The target is an EthD family reductase.

Target sequence: MITVTITYPNVEGATFDWGYYQRVHLPMVGQKLSPFGLTMASVFRGVDTAGGGKPQFIAMCLLTFADEQSGRNAMESEGAGELGKDVAKFTNIQPVVQFNKPID

Starting minibinder sequence: SDSALIALMFQIAFYLQFLPEEALKAIKGDTEKMEKIIKMLEIAERYRKEGKLSPEDRKFLEENMEFFEKLREEMKRAFEKAMREYEKQ

Here is the predicted structure of the unmutated complex.
Amino acid sequence: MITVTITYPNVEGATFDWGYYQRVHLPMVGQKLSPFGLTMASVFRGVDTAGGGKPQFIAMCLLTFADEQSGRNAMESEGAGELGKDVAKFTNIQPVVQFNKPID
Amino acid sequence: SDSALIALMFQIAFYLQFLPEEALKAIKGDTEKMEKIIKMLEIAERYRKEGKLSPEDRKFLEENMEFFEKLREEMKRAFEKAMREYEKQ
């Protein structure tokens, strides 16, 4: 399996519309990516750091796919491109996207 | 095919995570829908652990495929409604 992390760094001047994200963007993620073997999703709101400072990430989204090829196909799909364009509708943050495997 | 059954199952599981509260309450109030959804979620968890559908789990999904397809469309309509209401603000 493979997990794609989409993180939204808390950069200076960051804005993030949670209403749009939850009601529009996240449902679209499921609609566009579930046909590619998406088996789990976890989404987190940043709270703070261990030192009590503001969060390093406003939001984090973890998408798990059945295997590496499925995750790569999903992220190369036309639907992923549409999801990428939709980001500007809810944030000015450039998300960081990374592919991750479980440790053995 | 198993691929179509698995995709349908996980689309529903994903939608349930983010379904608007009003639509979720309507589903929870329907005992028959909830019973089938709970069984489907148990199958999804077994699939995550085992990477395949048992014959019994495949049979359940196949026998209820029309029900789950209708449920998926119901949930898609709920999202579309929520999006329209959000845009009116």

Every structure and every effect on binding described here is a computed prediction, and none has been measured.

## Step 1: Phe10Tyr + Gln11Asp + Phe18Tyr + Met83Gln

Following these substitutions, how does the binder compare with the starting design, our template until a variant improves on it?

Prediction: It binds far worse. In the template, binder Phe10 rests on target Thr39, Gln11 on Ser34, Phe18 on Leu26 and Val43, and Met83 on Val24. The variant cannot be placed reliably, and no single substitution can be blamed.

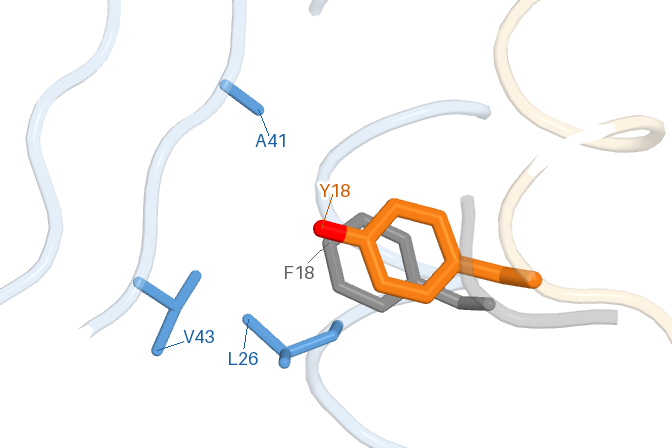
Phe18Tyr, with the old side chain gray, the new one orange, and target Leu26, Ala41 and Val43 blue. In every panel, a dashed line is a polar contact in that particular model; a bond that most other predictions lack is treated as absent in the text.

## Step 2: Gln17Leu + Phe18Leu + Phe79Arg + Tyr86Trp

Is this variant a gain or a loss for binding?

Prediction: Seemingly a loss. Leucine cannot make binder Gln17's side-chain hydrogen bond to the backbone of target Ala41, and arginine brings a charge where binder Phe79 met target Pro27. Either could matter, but the new binding geometry is uncertain and the four effects are entangled.

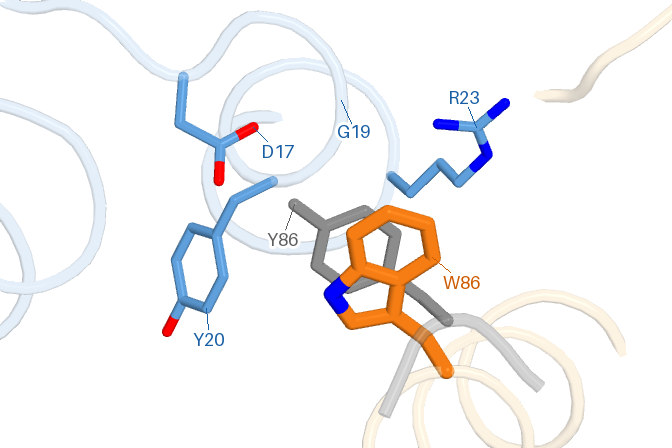
Tyr86Trp, laid onto the earlier design's pose, with target Asp17, Gly19, Tyr20 and Arg23.

## Step 3: Phe10Ser

What affinity change is expected for Phe10Ser?

Prediction: A large decrease. Phe10, on the binder's first helix, lies against Thr39 in a target strand. No dependable complex emerges with serine, which is probably too small to replace the ring.

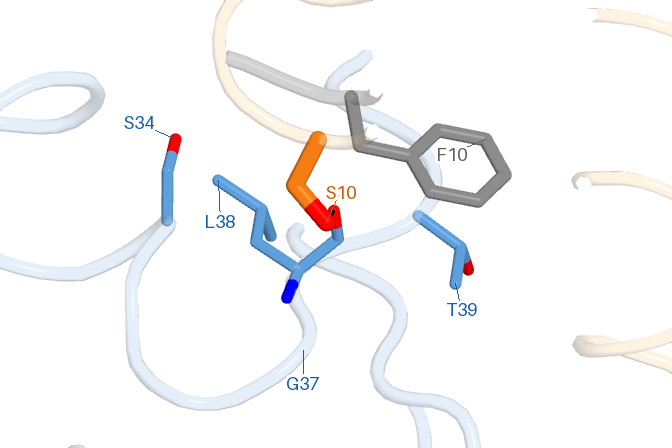
Phe10Ser with target Ser34, Gly37, Leu38 and Thr39.

## Step 4: Tyr86Asn

What does Tyr86Asn do to the interaction?

Prediction: It loosens it. Tyr86, on the binder's fourth helix, hydrogen-bonds to target Asp17 and also lies against Gly19, Tyr20 and Arg23. Asparagine touches only target Val24, and binder Phe14 shifts its contacts too. The short amide apparently cannot cover the surface that the ring did.

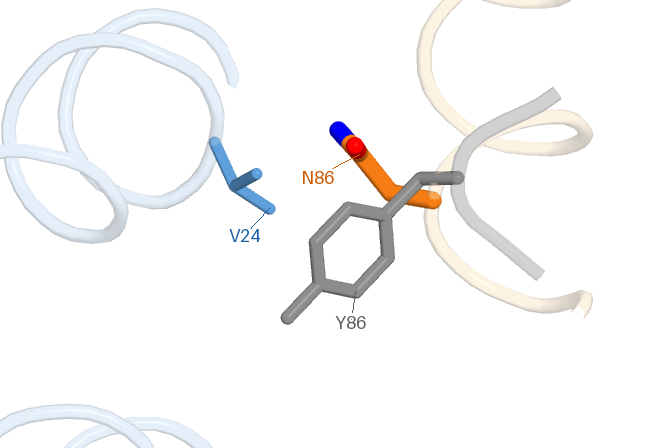
Tyr86Asn with target Val24, the old binder laid onto the new pose.

## Step 5: Ala7Pro

Is the Ala7Pro variant a stronger binder than the template?

Prediction: No, about equivalent. Binder Ala7 only grazes target Ser34, while proline settles against Pro35 in a target loop. Proline often disrupts helices but seems tolerated this early in the first one. The template keeps alanine.

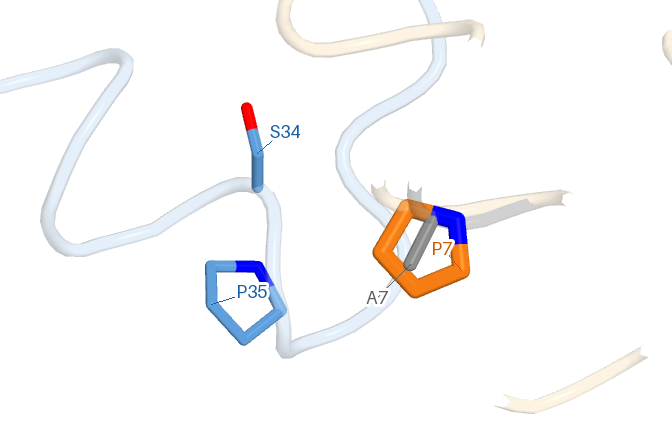
Ala7Pro with target Ser34 and Pro35.

## Step 6: Ala7Leu

Following Ala7Leu, how does binding compare with the template's?

Prediction: It is far worse. The variant has no reliable placement, so the cause is uncertain. Since alanine and proline both fit near target Ser34 and Pro35, leucine may simply project too far.

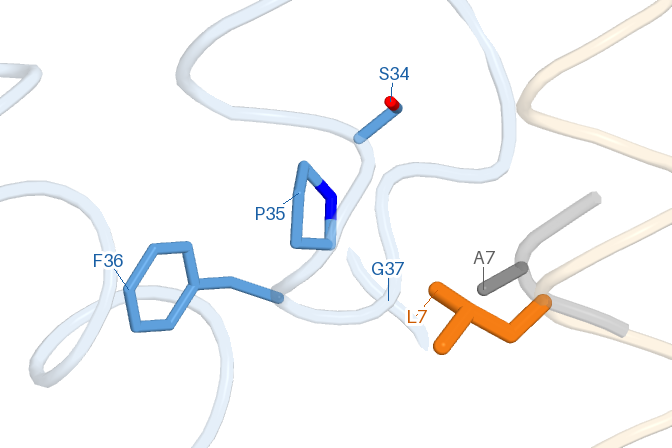
Ala7Leu with target Ser34, Pro35, Phe36 and Gly37.

## Step 7: Gln17Leu

Would you call Gln17Leu alone a gain or a loss?

Prediction: Seemingly a large loss. Binder Gln17 hydrogen-bonds to the strand backbone at target Ala41. Leucine would presumably leave that polar group without a partner, though the modelled complex is too uncertain to show it.

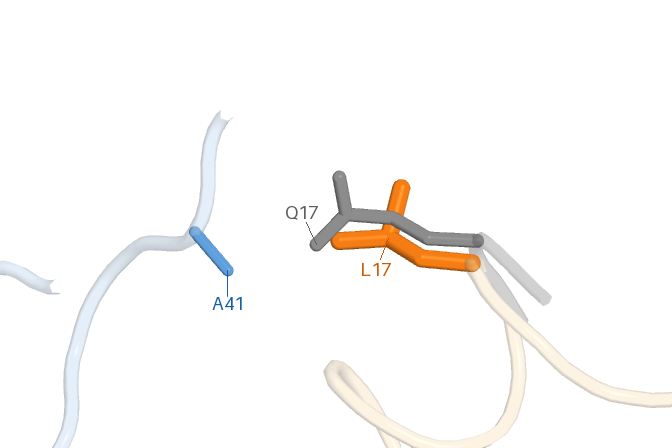
Gln17Leu with target Ala41.

## Step 8: Phe10Tyr

What is the expected affinity change for Phe10Tyr alone?

Prediction: A large decrease. Just one hydroxyl is added to the ring that meets target Thr39, yet the binder no longer docks convincingly. The site may lack room or a partner for that group. This substitution could have sufficed for the loss in step 1.

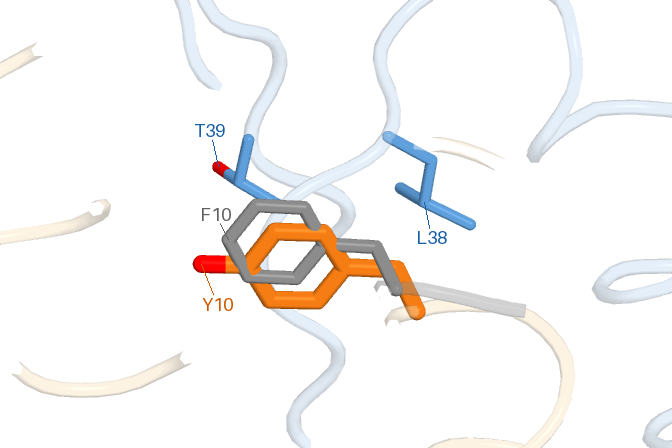
Phe10Tyr with target Leu38 and Thr39.

## Step 9: Phe14Glu

How does Phe14Glu affect the interaction?

Prediction: It loosens it greatly. Phe14, on the binder's first helix, sits among target Leu26, Val29, Gly30, Leu38 and Ala41. Glutamate yields no trustworthy arrangement, plausibly because burying a charge in this nonpolar patch is costly.

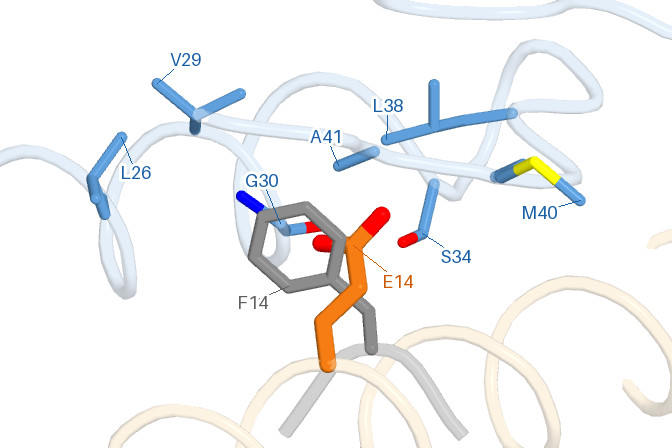
Phe14Glu with target Leu26, Val29, Gly30, Ser34, Leu38, Met40 and Ala41.

## Step 10: Gln11Glu

Does Gln11Glu make a stronger binder than the template?

Prediction: Yes, stronger. Binder residue 11 moves from Ser34 to Gln31 along the target helix. Binder Phe14 also trades target Leu26 and Val29 for Ser34, Thr39 and Met40. No salt bridge appears, so the contacts do not clearly explain why the charge helps. This variant becomes the template.

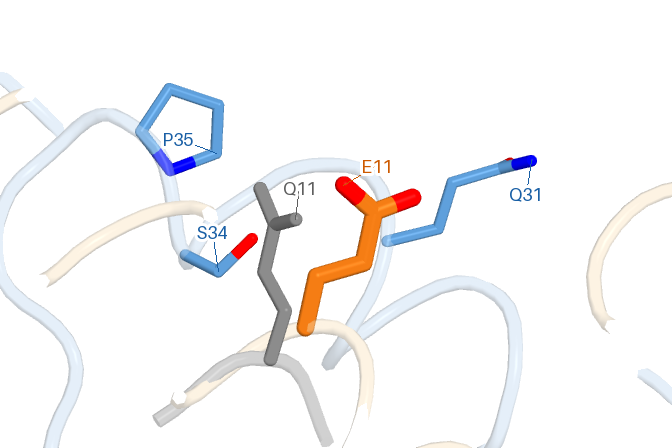
Gln11Glu with target Gln31, Ser34 and Pro35.

## Step 11: Phe79Met

Following Phe79Met, how does the binder compare with the new template?

Prediction: It binds far worse. In this template Phe79, on the binder's fourth helix, spans target Val24, Pro27, Met28 and Gln31. Methionine keeps only Pro27, and binder Phe14 slips back to its earlier contacts. A flat ring may suit this helix face better than a flexible chain.

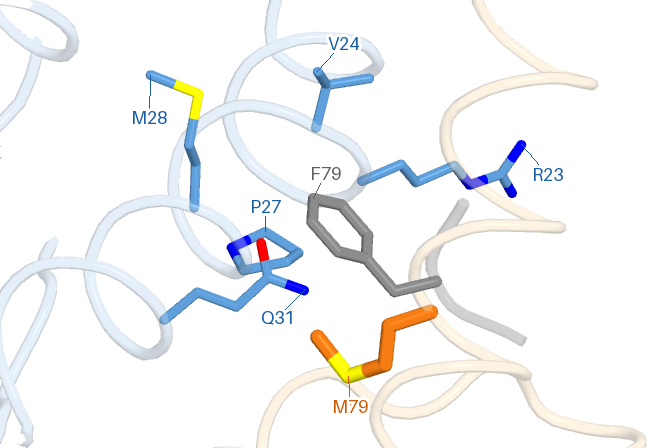
Phe79Met with target Arg23, Val24, Pro27, Met28 and Gln31.

## Step 12: Phe10Arg

Is Phe10Arg a gain or a loss for binding?

Prediction: Seemingly a large loss. A long, charged side chain replaces the ring against target Thr39, and the binder's position becomes uncertain. As with serine and tyrosine, added polarity may be unwelcome here.

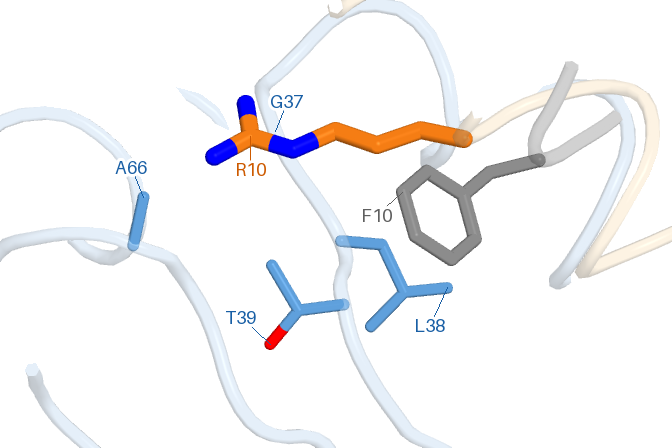
Phe10Arg with target Gly37, Leu38, Thr39 and Ala66.

## Step 13: Phe10Ser

What affinity change is expected for Phe10Ser now that the binder carries Glu11?

Prediction: A large decrease again. Serine gives up target Thr39, touches Ser34 and hydrogen-bonds to the Leu38 backbone, while binder Glu11 and Phe14 adjust their contacts. The new bond apparently cannot repay the loss of the ring's packing.

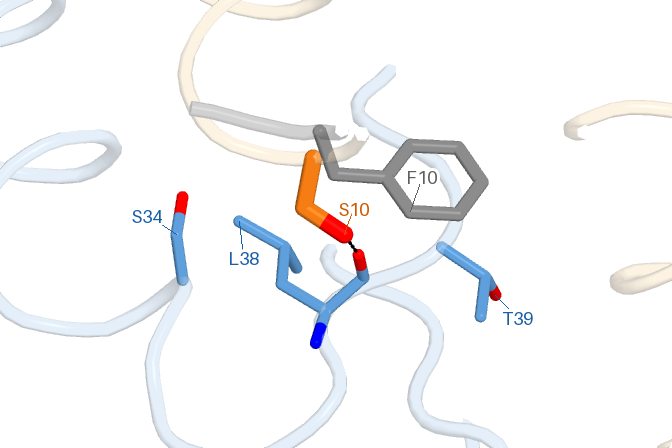
Phe10Ser with target Ser34, Leu38 and Thr39.

## Step 14: Phe14Tyr + Tyr15Phe + Leu19Gln + Phe79Tyr

What do these substitutions do to the interaction?

Prediction: Nothing notable; it holds. Binder Tyr14 gains a hydrogen bond to the backbone of target Leu26, while residue 15 loses its bond to target Gln31. Binder Gln19, in a loop, still meets target Pro27, and binder Tyr79 keeps Pro27, Met28 and Gln31 but leaves Val24. Gains and losses may cancel, and the template is unchanged.

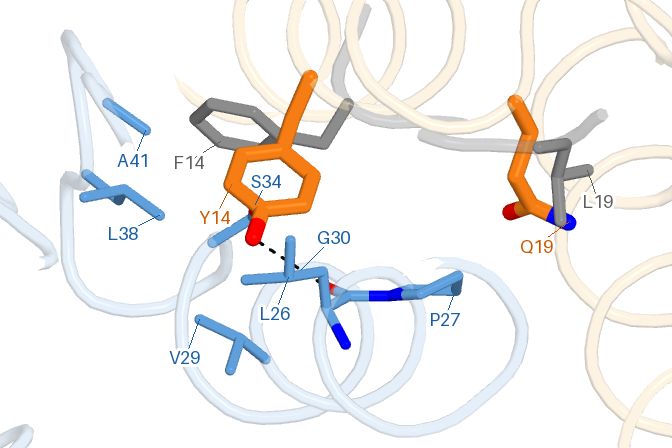
Phe14Tyr + Leu19Gln with target Leu26, Pro27, Val29, Gly30, Ser34, Leu38 and Ala41.

## Step 15: Phe79Leu

Is the Phe79Leu variant a stronger binder than the template?

Prediction: No, weaker. Like methionine, leucine retains target Pro27 but loses Val24, Met28 and Gln31. Hydrophobic character alone seems insufficient, which again points to ring shape.

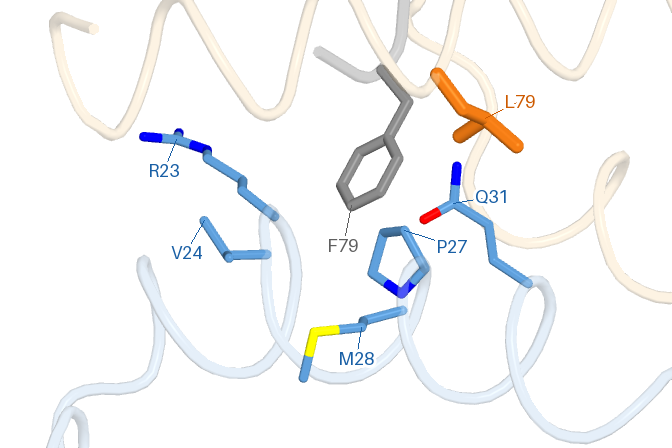
Phe79Leu with target Arg23, Val24, Pro27, Met28 and Gln31.

## Step 16: Gln17Lys

After Gln17Lys, how does binding compare with the template's?

Prediction: It is far worse. Lysine still hydrogen-bonds to the backbone of target Ala41, so that bond alone is not enough. Binder Tyr15 loses its bond to target Gln31, and binder Phe14 leaves Ser34, but these changes hardly explain so large a drop. The site may prefer a neutral amide.

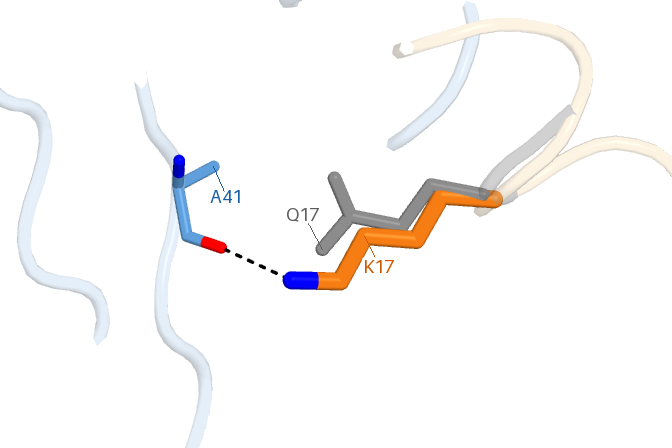
Gln17Lys with target Ala41.

## Step 17: Phe14Ile

Would you judge Phe14Ile a gain or a loss?

Prediction: Seemingly a gain. Isoleucine keeps target Gly30 and Leu38 while releasing Ser34, Thr39, Met40 and Ala41. Among other shifts, binder Glu11 gains a backbone hydrogen bond to target Ser34, binder Tyr15 exchanges its Gln31 bond for contact with Pro27, and binder Phe79 reaches Arg23. A smaller nonpolar residue may let its neighbours settle better. Ile14 joins Glu11 in the template.

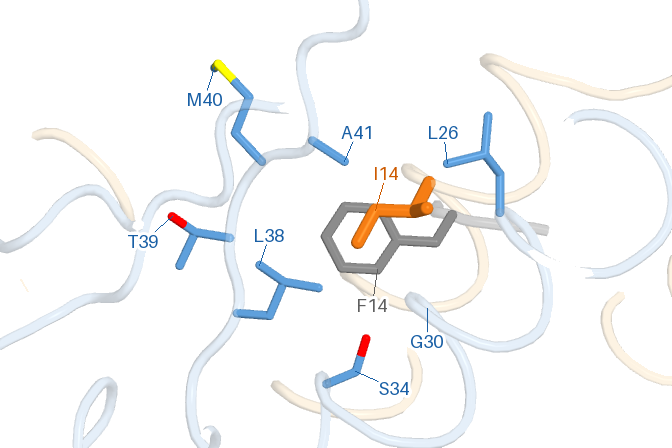
Phe14Ile with target Leu26, Gly30, Ser34, Leu38, Thr39, Met40 and Ala41.

## Step 18: Ser3Arg + Lys33Met + Phe79His + Ala82Val

What is the expected affinity change for this combination?

Prediction: An increase. Where binder Phe79 touched target Arg23 and Pro27, histidine lies against Val24, Pro27 and Met28 and hydrogen-bonds to the Val24 backbone. Binder Val82 meets Arg23 as alanine did, and positions 3 and 33 make no lasting contact before or after. Binder Phe18 and Leu19 gain contacts, while Met83 loses some and Tyr86 gives up its bond to target Asp17. Histidine is a plausible contributor, but its effect is not isolated. All four substitutions are kept.

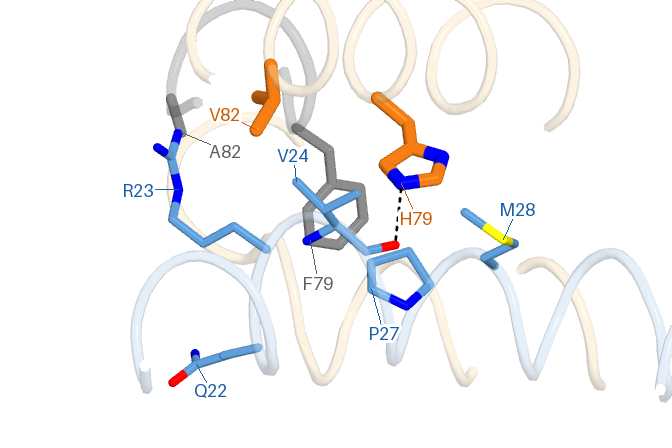
Phe79His + Ala82Val with target Gln22, Arg23, Val24, Pro27 and Met28.

## What the predictions favor

The best design carries Ser3Arg + Gln11Glu + Phe14Ile + Lys33Met + Phe79His + Ala82Val. It is predicted to bind far better than the starting design, through a confidently modelled interface.

Final sequence: SDRALIALMFEIAIYLQFLPEEALKAIKGDTEMMEKIIKMLEIAERYRKEGKLSPEDRKFLEENMEFFEKLREEMKRAHEKVMREYEKQ

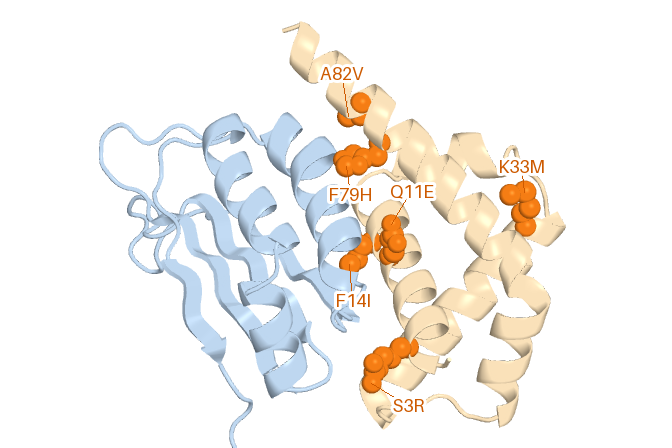
The final complex, with the target pale blue, the binder pale orange, and side chains that differ from the start as orange spheres.

The predictions favor a binder whose first helix covers both a target helix and the neighbouring strand. Against the strand, they prefer phenylalanine at binder position 10 for target Thr39, and glutamine at 17 for the Ala41 backbone. Toward the helix, they prefer glutamate at 11 near target Gln31 and Ser34, and nonpolar isoleucine at 14 against Gly30 and Leu38. Binder Phe18 bridges target Leu26 and Val43, and binder Arg48 bonds to the Thr39 backbone, though neither is varied alone.

On the binder's fourth helix, rings seem favored: at 79 over target Pro27, where the best design has histidine, and at 86, where tyrosine covers target Gly19, Tyr20 and Val24.

The predictions argue against leucine at binder position 7, serine, tyrosine or arginine at 10, a negative charge at 14, leucine or lysine at 17, methionine or leucine at 79, and asparagine at 86. They also suggest judging a hydrogen bond together with the fit around it, since Ser10 and Lys17 each make one and are still predicted to bind far worse.